Interviewer: What surface does the binder cover? The target is a response regulatory domain-containing protein from the Parcubacteria group.

The target sequence: MSQKKILIIEDSADLADSLEDMLIFKGYHAIKASTGIAGLKIAPQEKPDLILLDLKLPDIDGYEVLRKLRMDDWGRTARVLVLTASDTTDVVPTDLDLPTEDILHKSHWGIENLAARIEGELLTKDKLK

The starting binder, a 63-residue minibinder: SQDEIDDAIDEAFKTILAELREKVLEHPPGSPANEEYASEFFATLDELIEHREERRRRRRARQ

Predicted starting complex, target first:
């Protein structure tokens, strides 16, 4: 019965607000962080069921956010979907255990497809455990 | 300028999304009107995301 909680780490206020609204309309509890450092403080405190992590943040690289998250006891197994700009072909660091299917290119996934992926992630209890 | 045009488009999206948010919330969750306004919100959000990616592509092309 508990509502699933999702943390959005995204520096664009307009995009973060709109993503928050989409999650609310789909019945989720949404929390926002506008910087990587803020996200790293909020995540272990709020213990969200899923983190949406933008790679382009004003303070630190999103992959570095993920790396630091994995150093926290709770964060070691936290569920993360990475959002990235469609025009980047950055090499995915191999030390992060980040499957390519968990990296979503913003202009390719459409909001309805993102919402469906989020639902699927939250229904799969054993995907990362 | 292109930056002024892009800023105006951003502001238009913000206005439209805010109005659609209010219309979604005016109707019970799961009602036909709620779902129709939410669908319109999602389509508009898709357009905003594409607009921001296009701005980003133009910035890279100038480099």
């Amino acid at each position: 019965m508990s509502q699933k909680k999702i943390l959005i780490i995204e520096d664009s206020a307009d995009l973060a607000d709109s993503l928050e609204d989409m999650l609310i309309f789909k019945g989720y509890h949404a929390i926002k962080a506008s910087t990587g450092i803020a996200g790293l403080k909020i995540a272990p405190q709020e213990k969200p069921d899923l983190i949406l992590l933008d790679l382009k943040l004003p303070d630190i690289d999103g992959y570095e956010v993920l790396r630091k998250l994995r150093m926290d006891d709770w964060g070691r197994t936290a569920r993360v979907l990475v959002l990235t700009a469609s025009d980047t072909t950055d090499v995915v660091p191999t030390d992060l255990d980040l499957p390519t299917e968990d990296i979503l290119h913003k202009s390719h996934w459409g909001i309805e497809n993102l919402a469906a992926r989020i639902e699927g992630e939250l229904l799969t209890k054993d995907k990362l455990k | 300028s292109q930056d002024e045009i892009d800023d105006a488009i951003d502001e238009a999206f913000k206005t439209i999304l805010a109005e659609l948010r209010e219309k979604v919330l005016e109707h019970p969750p799961g009602s036909p009107a709620n779902e129709e306004y939410a669908s319109e919100f999602f389509a508009t959000l898709d357009e905003l995301i594409e607009h921001r990616e296009e701005r980003r592509r133009r910035r890279r092309a100038r480099q």

Designer: It covers a largely helical face. The target's L15, S18, M22, F25 and I111 form a mostly nonpolar patch, bordered by charged residues such as D14, D21, K56, D87 and K106. The binder's second helix lies across it, with the first helix alongside. All structures here are computed, so every effect on binding is a prediction rather than a measurement.

Interviewer: With that binder as the reference, what does A38I do? Binder A38, in the second helix, only grazes the target's F25.

Designer: Predicted affinity rises, and this mutant becomes the reference. I38 rests against F25, probably because its longer, branched side chain reaches a ring that alanine can hardly cover. Binder F42 gives up its own contact with that ring, and binder R52 loses its salt bridge to target D14.

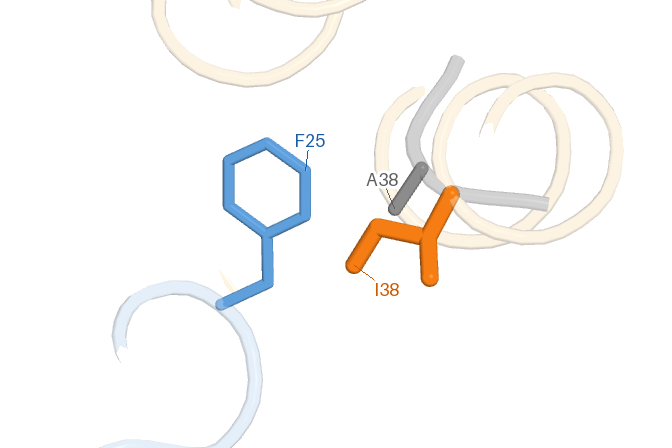
A38I beside target F25, with the old side chain in gray, the new one in orange and target residues in blue. Only one of the repeated predictions is pictured each time, with dashes for its possible hydrogen bonds; the text follows the consensus of the predictions, so the two can differ.

Interviewer: What about F42N? That phenylalanine lies against the target's M22, K26, I111 and E112.

Designer: The modelled interaction is about as strong, so the reference stays. N42 leaves M22 and K26, keeps I111 and E112, and hydrogen-bonds to E112. The large ring appears dispensable.

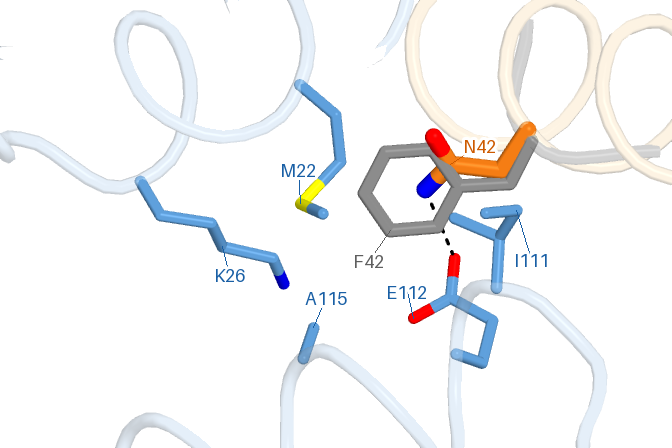
F42N among target M22, K26, I111 and E112.

Interviewer: Take K14L+E47L. Binder K14, in the first helix, touches target D14, while E47 has no lasting target contact.

Designer: The pair is predicted to be helpful and is carried forward. L14 still touches D14, and L47 stays off the target. Binder R52 regains its salt bridge to D14, and binder R56 no longer sits near the like-charged target K56, although binder D10 now approaches D14. Those charge shifts may contribute, but neither substitution can take the credit alone.

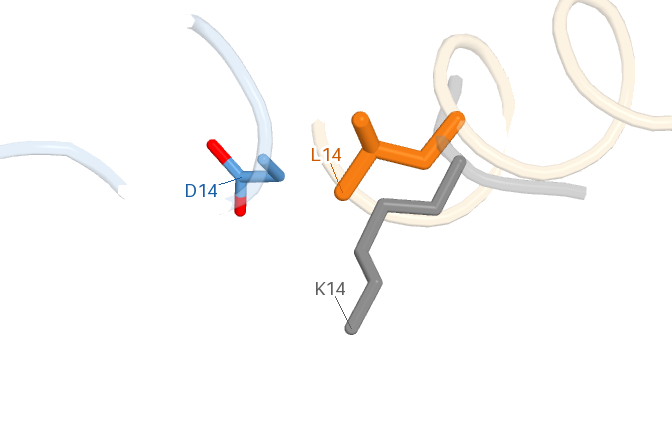
K14L next to target D14.

Interviewer: And R21K+F42A+R56E? Binder R21 touches target F25 and forms a salt bridge with D21, F42 has the contacts we discussed, and R56 just brushes target A85.

Designer: The modelled interaction gets stronger, making this the new reference. K21 preserves the arginine's contacts, A42 keeps M22, I111 and E112, and E56 forms a salt bridge with target K56. Binder I38 and F41 now reach M22, and binder E53 hydrogen-bonds to target S107. Plausibly the charge reversal suits K56 while the alanine makes room around M22, but their shares can't be separated.

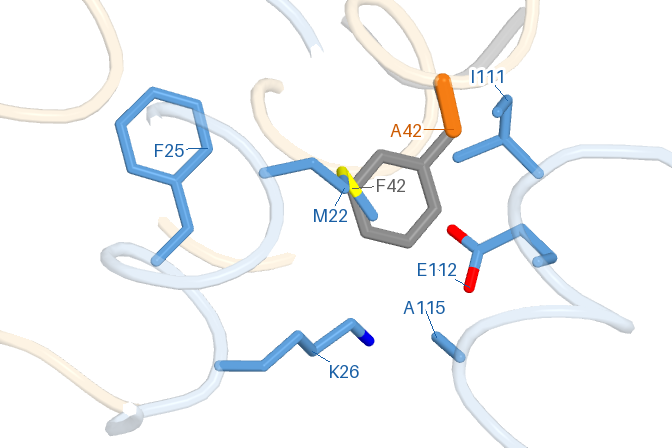
F42A with target M22, F25, K26, I111 and E112.

Interviewer: How does L45N fare? Binder L45 sits midway along the second helix, against target S18 and I111.

Designer: Predicted affinity falls sharply, so the leucine stays. N45 hydrogen-bonds to S18 and still touches I111, but binder F41 loses S18 and A42 loses I111. One hydrogen bond probably cannot repay the cost of putting a polar amide in such greasy surroundings.

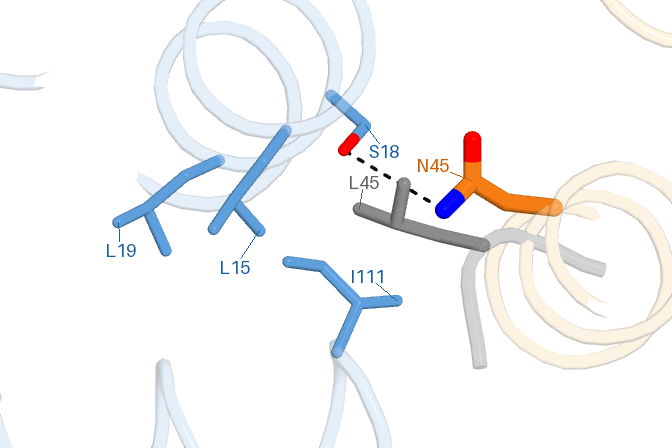
L45N among target L15, S18, L19 and I111.

Interviewer: Consider P29V+R52M. P29 is in a binder loop, off the target, while R52 has a hydrogen bond to target S12 and the salt bridge to D14.

Designer: Together they are predicted to be harmless, with no gain to carry forward. V29 makes no contact, and M52 exchanges the polar bonds for packing against target L15, perhaps an even trade.

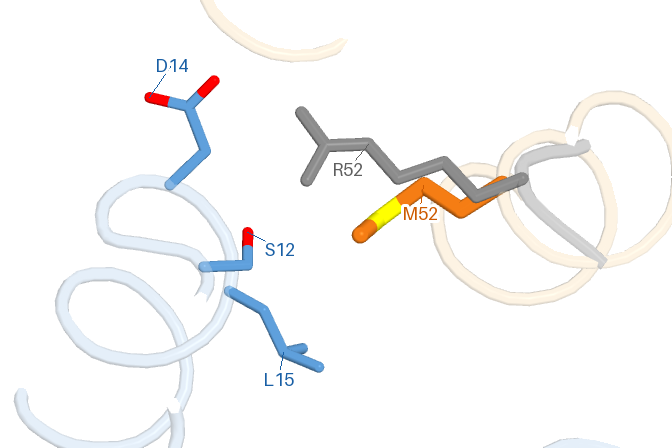
R52M near target S12, D14 and L15.

Interviewer: What happens with D10S? That first-helix aspartate lies close to another negative charge, target D14.

Designer: Predicted affinity hardly moves, and D10 remains. Serine removes the like-charge pairing, but binder R52 also loses its salt bridge to D14, so the effects may cancel.

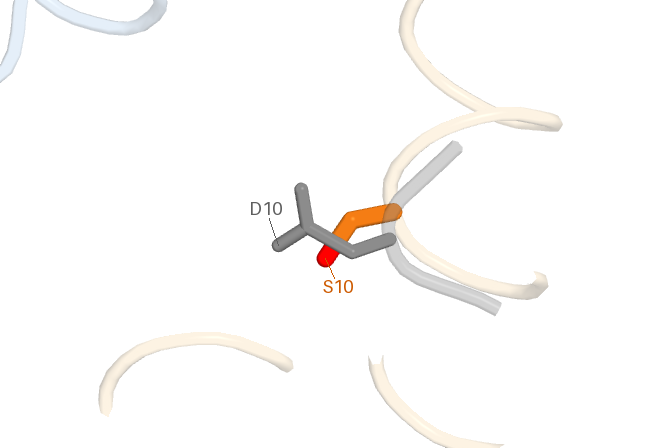
D10S, with no target residue close enough to draw.

Interviewer: Now L45A+E50I+E56A. L45 contacts target S18 and I111, E50 skims target S107, and E56 pairs with target K56.

Designer: The modelled interaction gets weaker, and the mutant is set aside. A45 scarcely reaches its partners, while I50 and A56 have no steady contact. Binder I49 also loses target K106, and R52 its hydrogen bond to S12. A gap at position 45 and the missing salt bridge are both plausible causes.

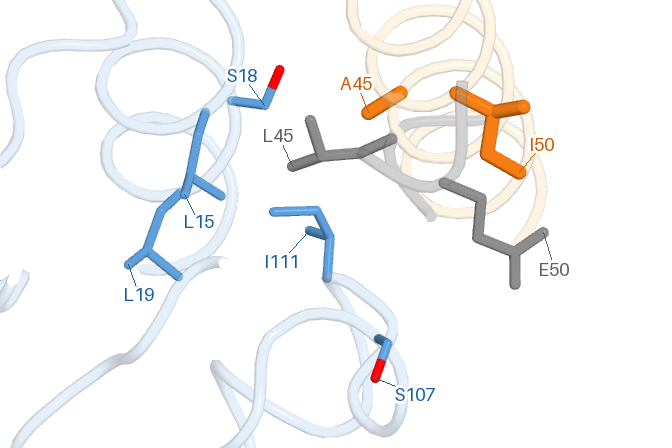
L45A and E50I with target L15, S18, S107 and I111.

Interviewer: What of E40Q+R52M? Binder E40 doesn't engage the target, and R52 bonds to target S12 and D14.

Designer: Affinity is predicted to hold level, so neither is kept. Q40 stays clear of the target, and M52 again settles against L15, which may offset the lost bonds.

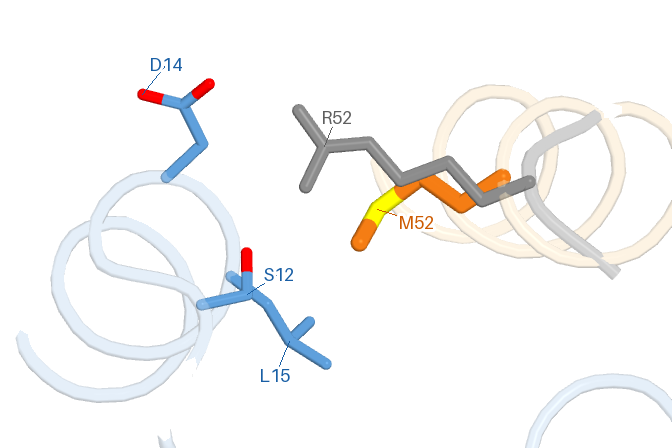
R52M beside target S12, D14 and L15.

Interviewer: And F13L+E26A+N34R? The first two are in the binder's first helix, the third in its second, and none has a regular target contact.

Designer: They are predicted to be harmless, and the reference stands. The replacements don't engage the target either, which likely explains why so little changes.

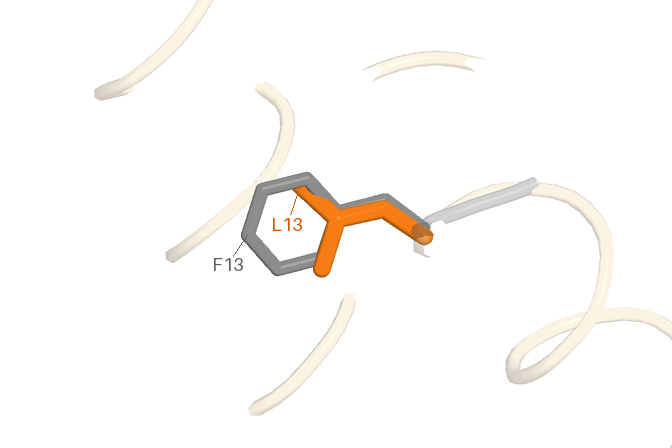
F13L, with no target residue near enough to show.

Interviewer: What does R52M do by itself, replacing the arginine that bonds to target S12 and D14?

Designer: The modelled strength is essentially unchanged, and R52 stays. Methionine's contact with target L15 seems able to stand in for both bonds. The position borders polar and nonpolar surface, and a long, flexible side chain can apparently use either.

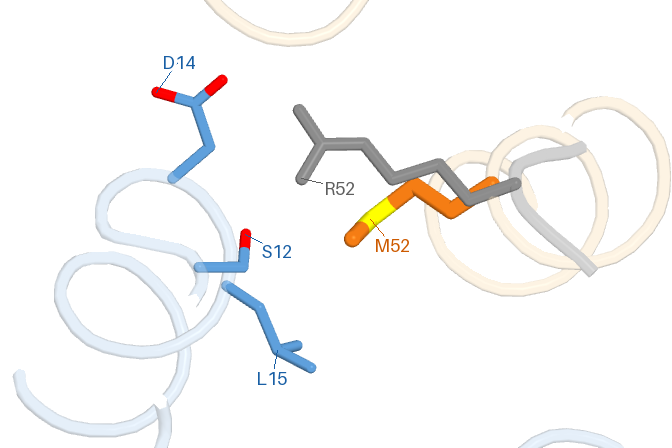
R52M on its own, with target S12, D14 and L15.

Interviewer: How about L45I+R52N? Again, L45 meets target S18 and I111, and R52 meets S12 and D14.

Designer: This combination is predicted to be harmful and is dropped. I45 keeps the same partners, whereas N52 only just reaches S12. Asparagine may be too short for either the arginine's role or the methionine's. Isoleucine, branched nearer the backbone, may also fit less well than leucine, and this mutant can't tell those explanations apart.

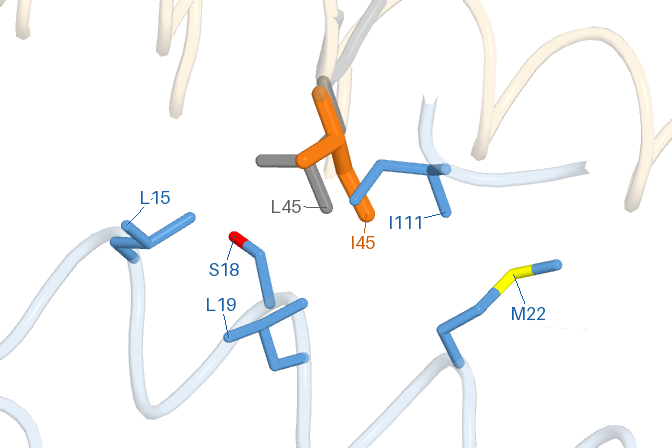
L45I among target L15, S18, M22 and I111.

Interviewer: Take I49E. Binder I49, a helical turn beyond L45, nestles against target L15, K106 and I111.

Designer: Predicted affinity falls steeply, so I49 is retained. E49 keeps only L15 and forms no salt bridge with K106, and binder E53 loses its hydrogen bond to the backbone of target S86. The likely problem is a charge stripped of water in a site that suits hydrocarbon, even with a lysine nearby.

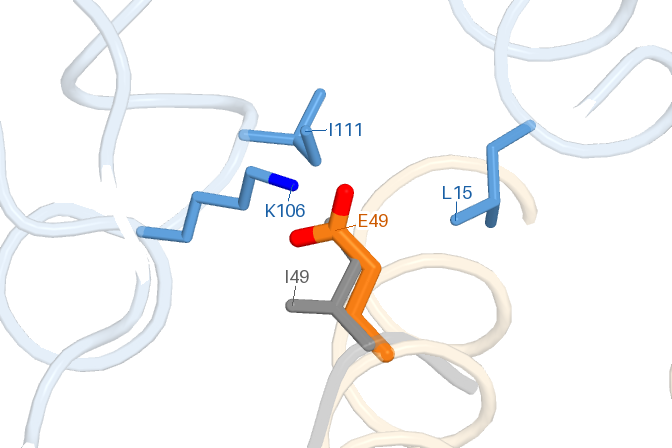
I49E with target L15, K106 and I111.

Interviewer: What about A42I+L45E? A42 touches target M22, I111 and E112, and L45 shares I111 and touches S18.

Designer: The modelled interaction gets far weaker, and the reference is unchanged. The binder's placement is too uncertain to describe new contacts. A charge at position 45 is the natural suspect, given the asparagine result and the earlier tolerance of a large residue at 42, but I42 could contribute too.

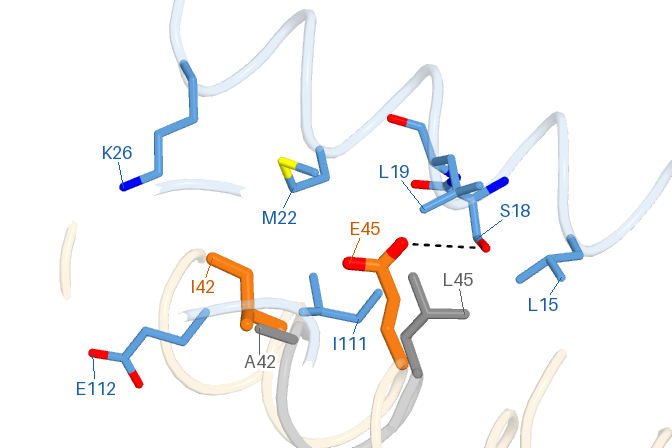
A42I and L45E with target L15, S18, M22, I111 and E112.

Interviewer: Consider N34R+R52M+E54A. Binder N34 and E54 have no settled target contact, and R52 holds target S12 and D14.

Designer: Predicted affinity stays about where it is, and nothing is adopted. M52 meets L15 as before, and A54 is off the target. R34 grazes target F25, which binder L25 now touches as well, but these peripheral contacts seem to add little.

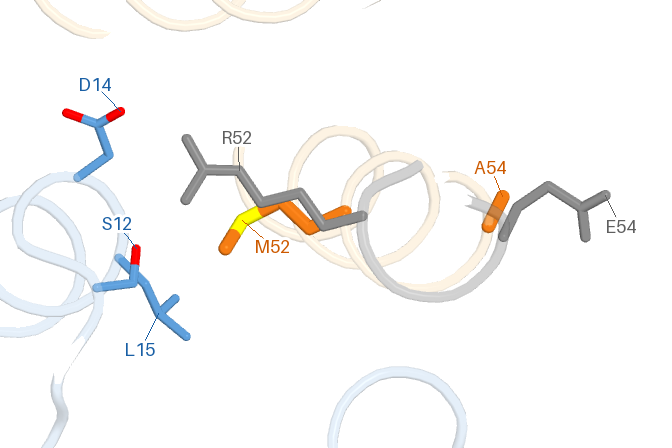
R52M and E54A, with target S12, D14 and L15.

Interviewer: And L14H+E53Q? Binder L14 touches target D14. E53 lies against target A85 and hydrogen-bonds to S107 and the backbone of S86.

Designer: The pair is predicted to be very harmful, so both are discarded. H14 keeps its contact with D14 and adds a hydrogen bond. Q53, however, only brushes A85, K106 and S107, and binder R60 loses its salt bridge to target D87. The carboxylate may anchor this end of the helix in a way the neutral amide cannot, though the histidine isn't ruled out.

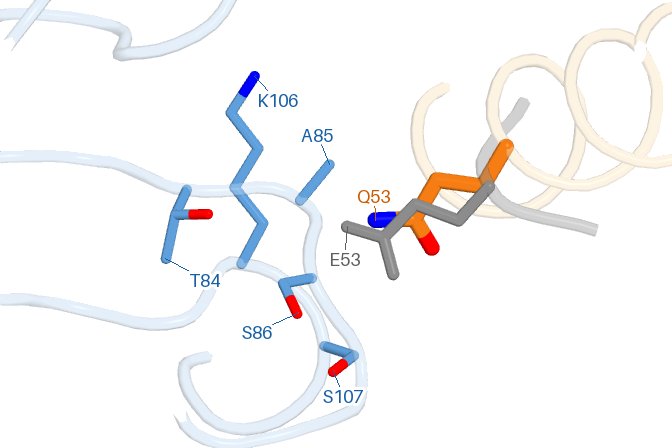
E53Q near target A85, S86, K106 and S107.

Interviewer: What happens with F41H+R52N? Binder F41 spans target S18, D21, M22 and F25, while R52 bonds to S12 and D14.

Designer: Predicted affinity falls, and the reference stays. H41 retains only F25, binder I38 and A42 both lose M22, and N52 hardly reaches S12 or L15. The smaller, more polar ring probably loosens the cluster around M22, but N52 also appears in another weakened mutant and may share the blame.

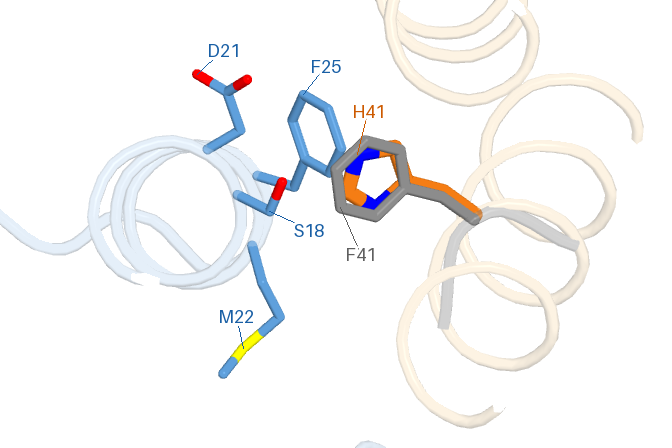
F41H against target S18, D21, M22 and F25.

Interviewer: What does E54A do alone? That second-helix glutamate has no stable contact with the target.

Designer: It is predicted to be harmless but no improvement, so E54 stays. The alanine makes no contact either, as fits a position outside the interface.

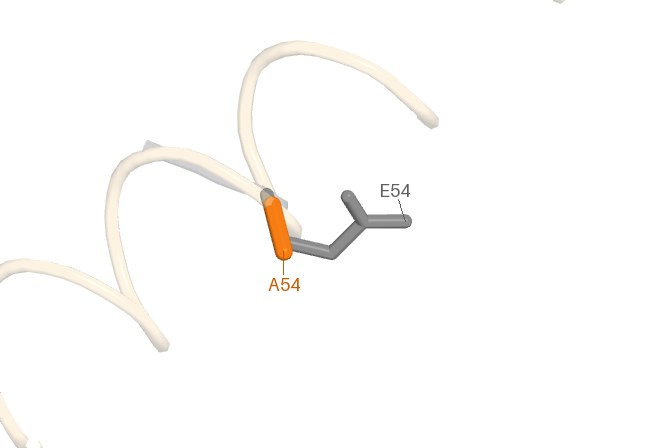
E54A, with no target residue within drawing range.

Interviewer: Which design comes out best overall?

Designer: The one carrying K14L+R21K+A38I+F42A+E47L+R56E. Its predicted affinity is far above that of the starting binder, and its interface is modelled with confidence.

Its sequence: SQDEIDDAIDEAFLTILAELKEKVLEHPPGSPANEEYISEFAATLDLLIEHREERERRRRARQ

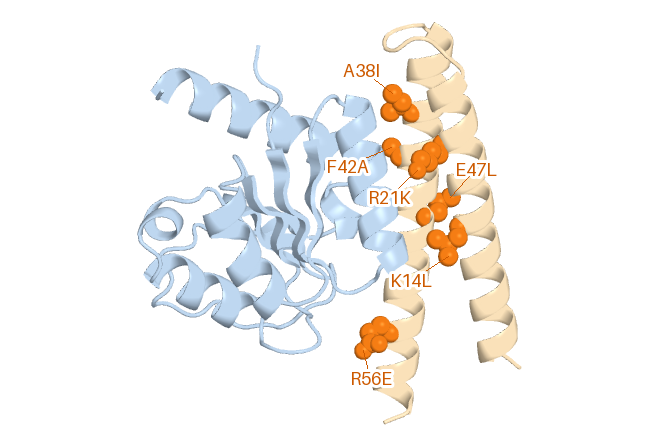
The final complex, with the target in pale blue, the binder in pale orange and side chains that differ from the start as orange spheres.

Interviewer: So what does this target want from a binder?

Designer: The predictions favor a nonpolar stripe along the second helix: isoleucine at 38 and phenylalanine at 41 over target M22 and F25, leucine at 45 against S18 and I111, and isoleucine at 49 against L15, K106 and I111. Position 42 can be small.

Around that stripe, they favor matching polar groups: binder E53 for target S86 and S107, E56 for K56, K21 for D21, and R57 and R60 for D87. Binder D46 hydrogen-bonds to the backbone of target I111. Support for these comes from combined substitutions or from the modelled contacts alone. Position 52 takes either arginine or methionine, and the changes tried away from the interface offer no clear gain.

Above all, the predictions argue against a polar residue at 45 or a negative charge at 49. Less firmly, they discourage shrinking 45, putting histidine at 41, shortening 52 or neutralizing E53.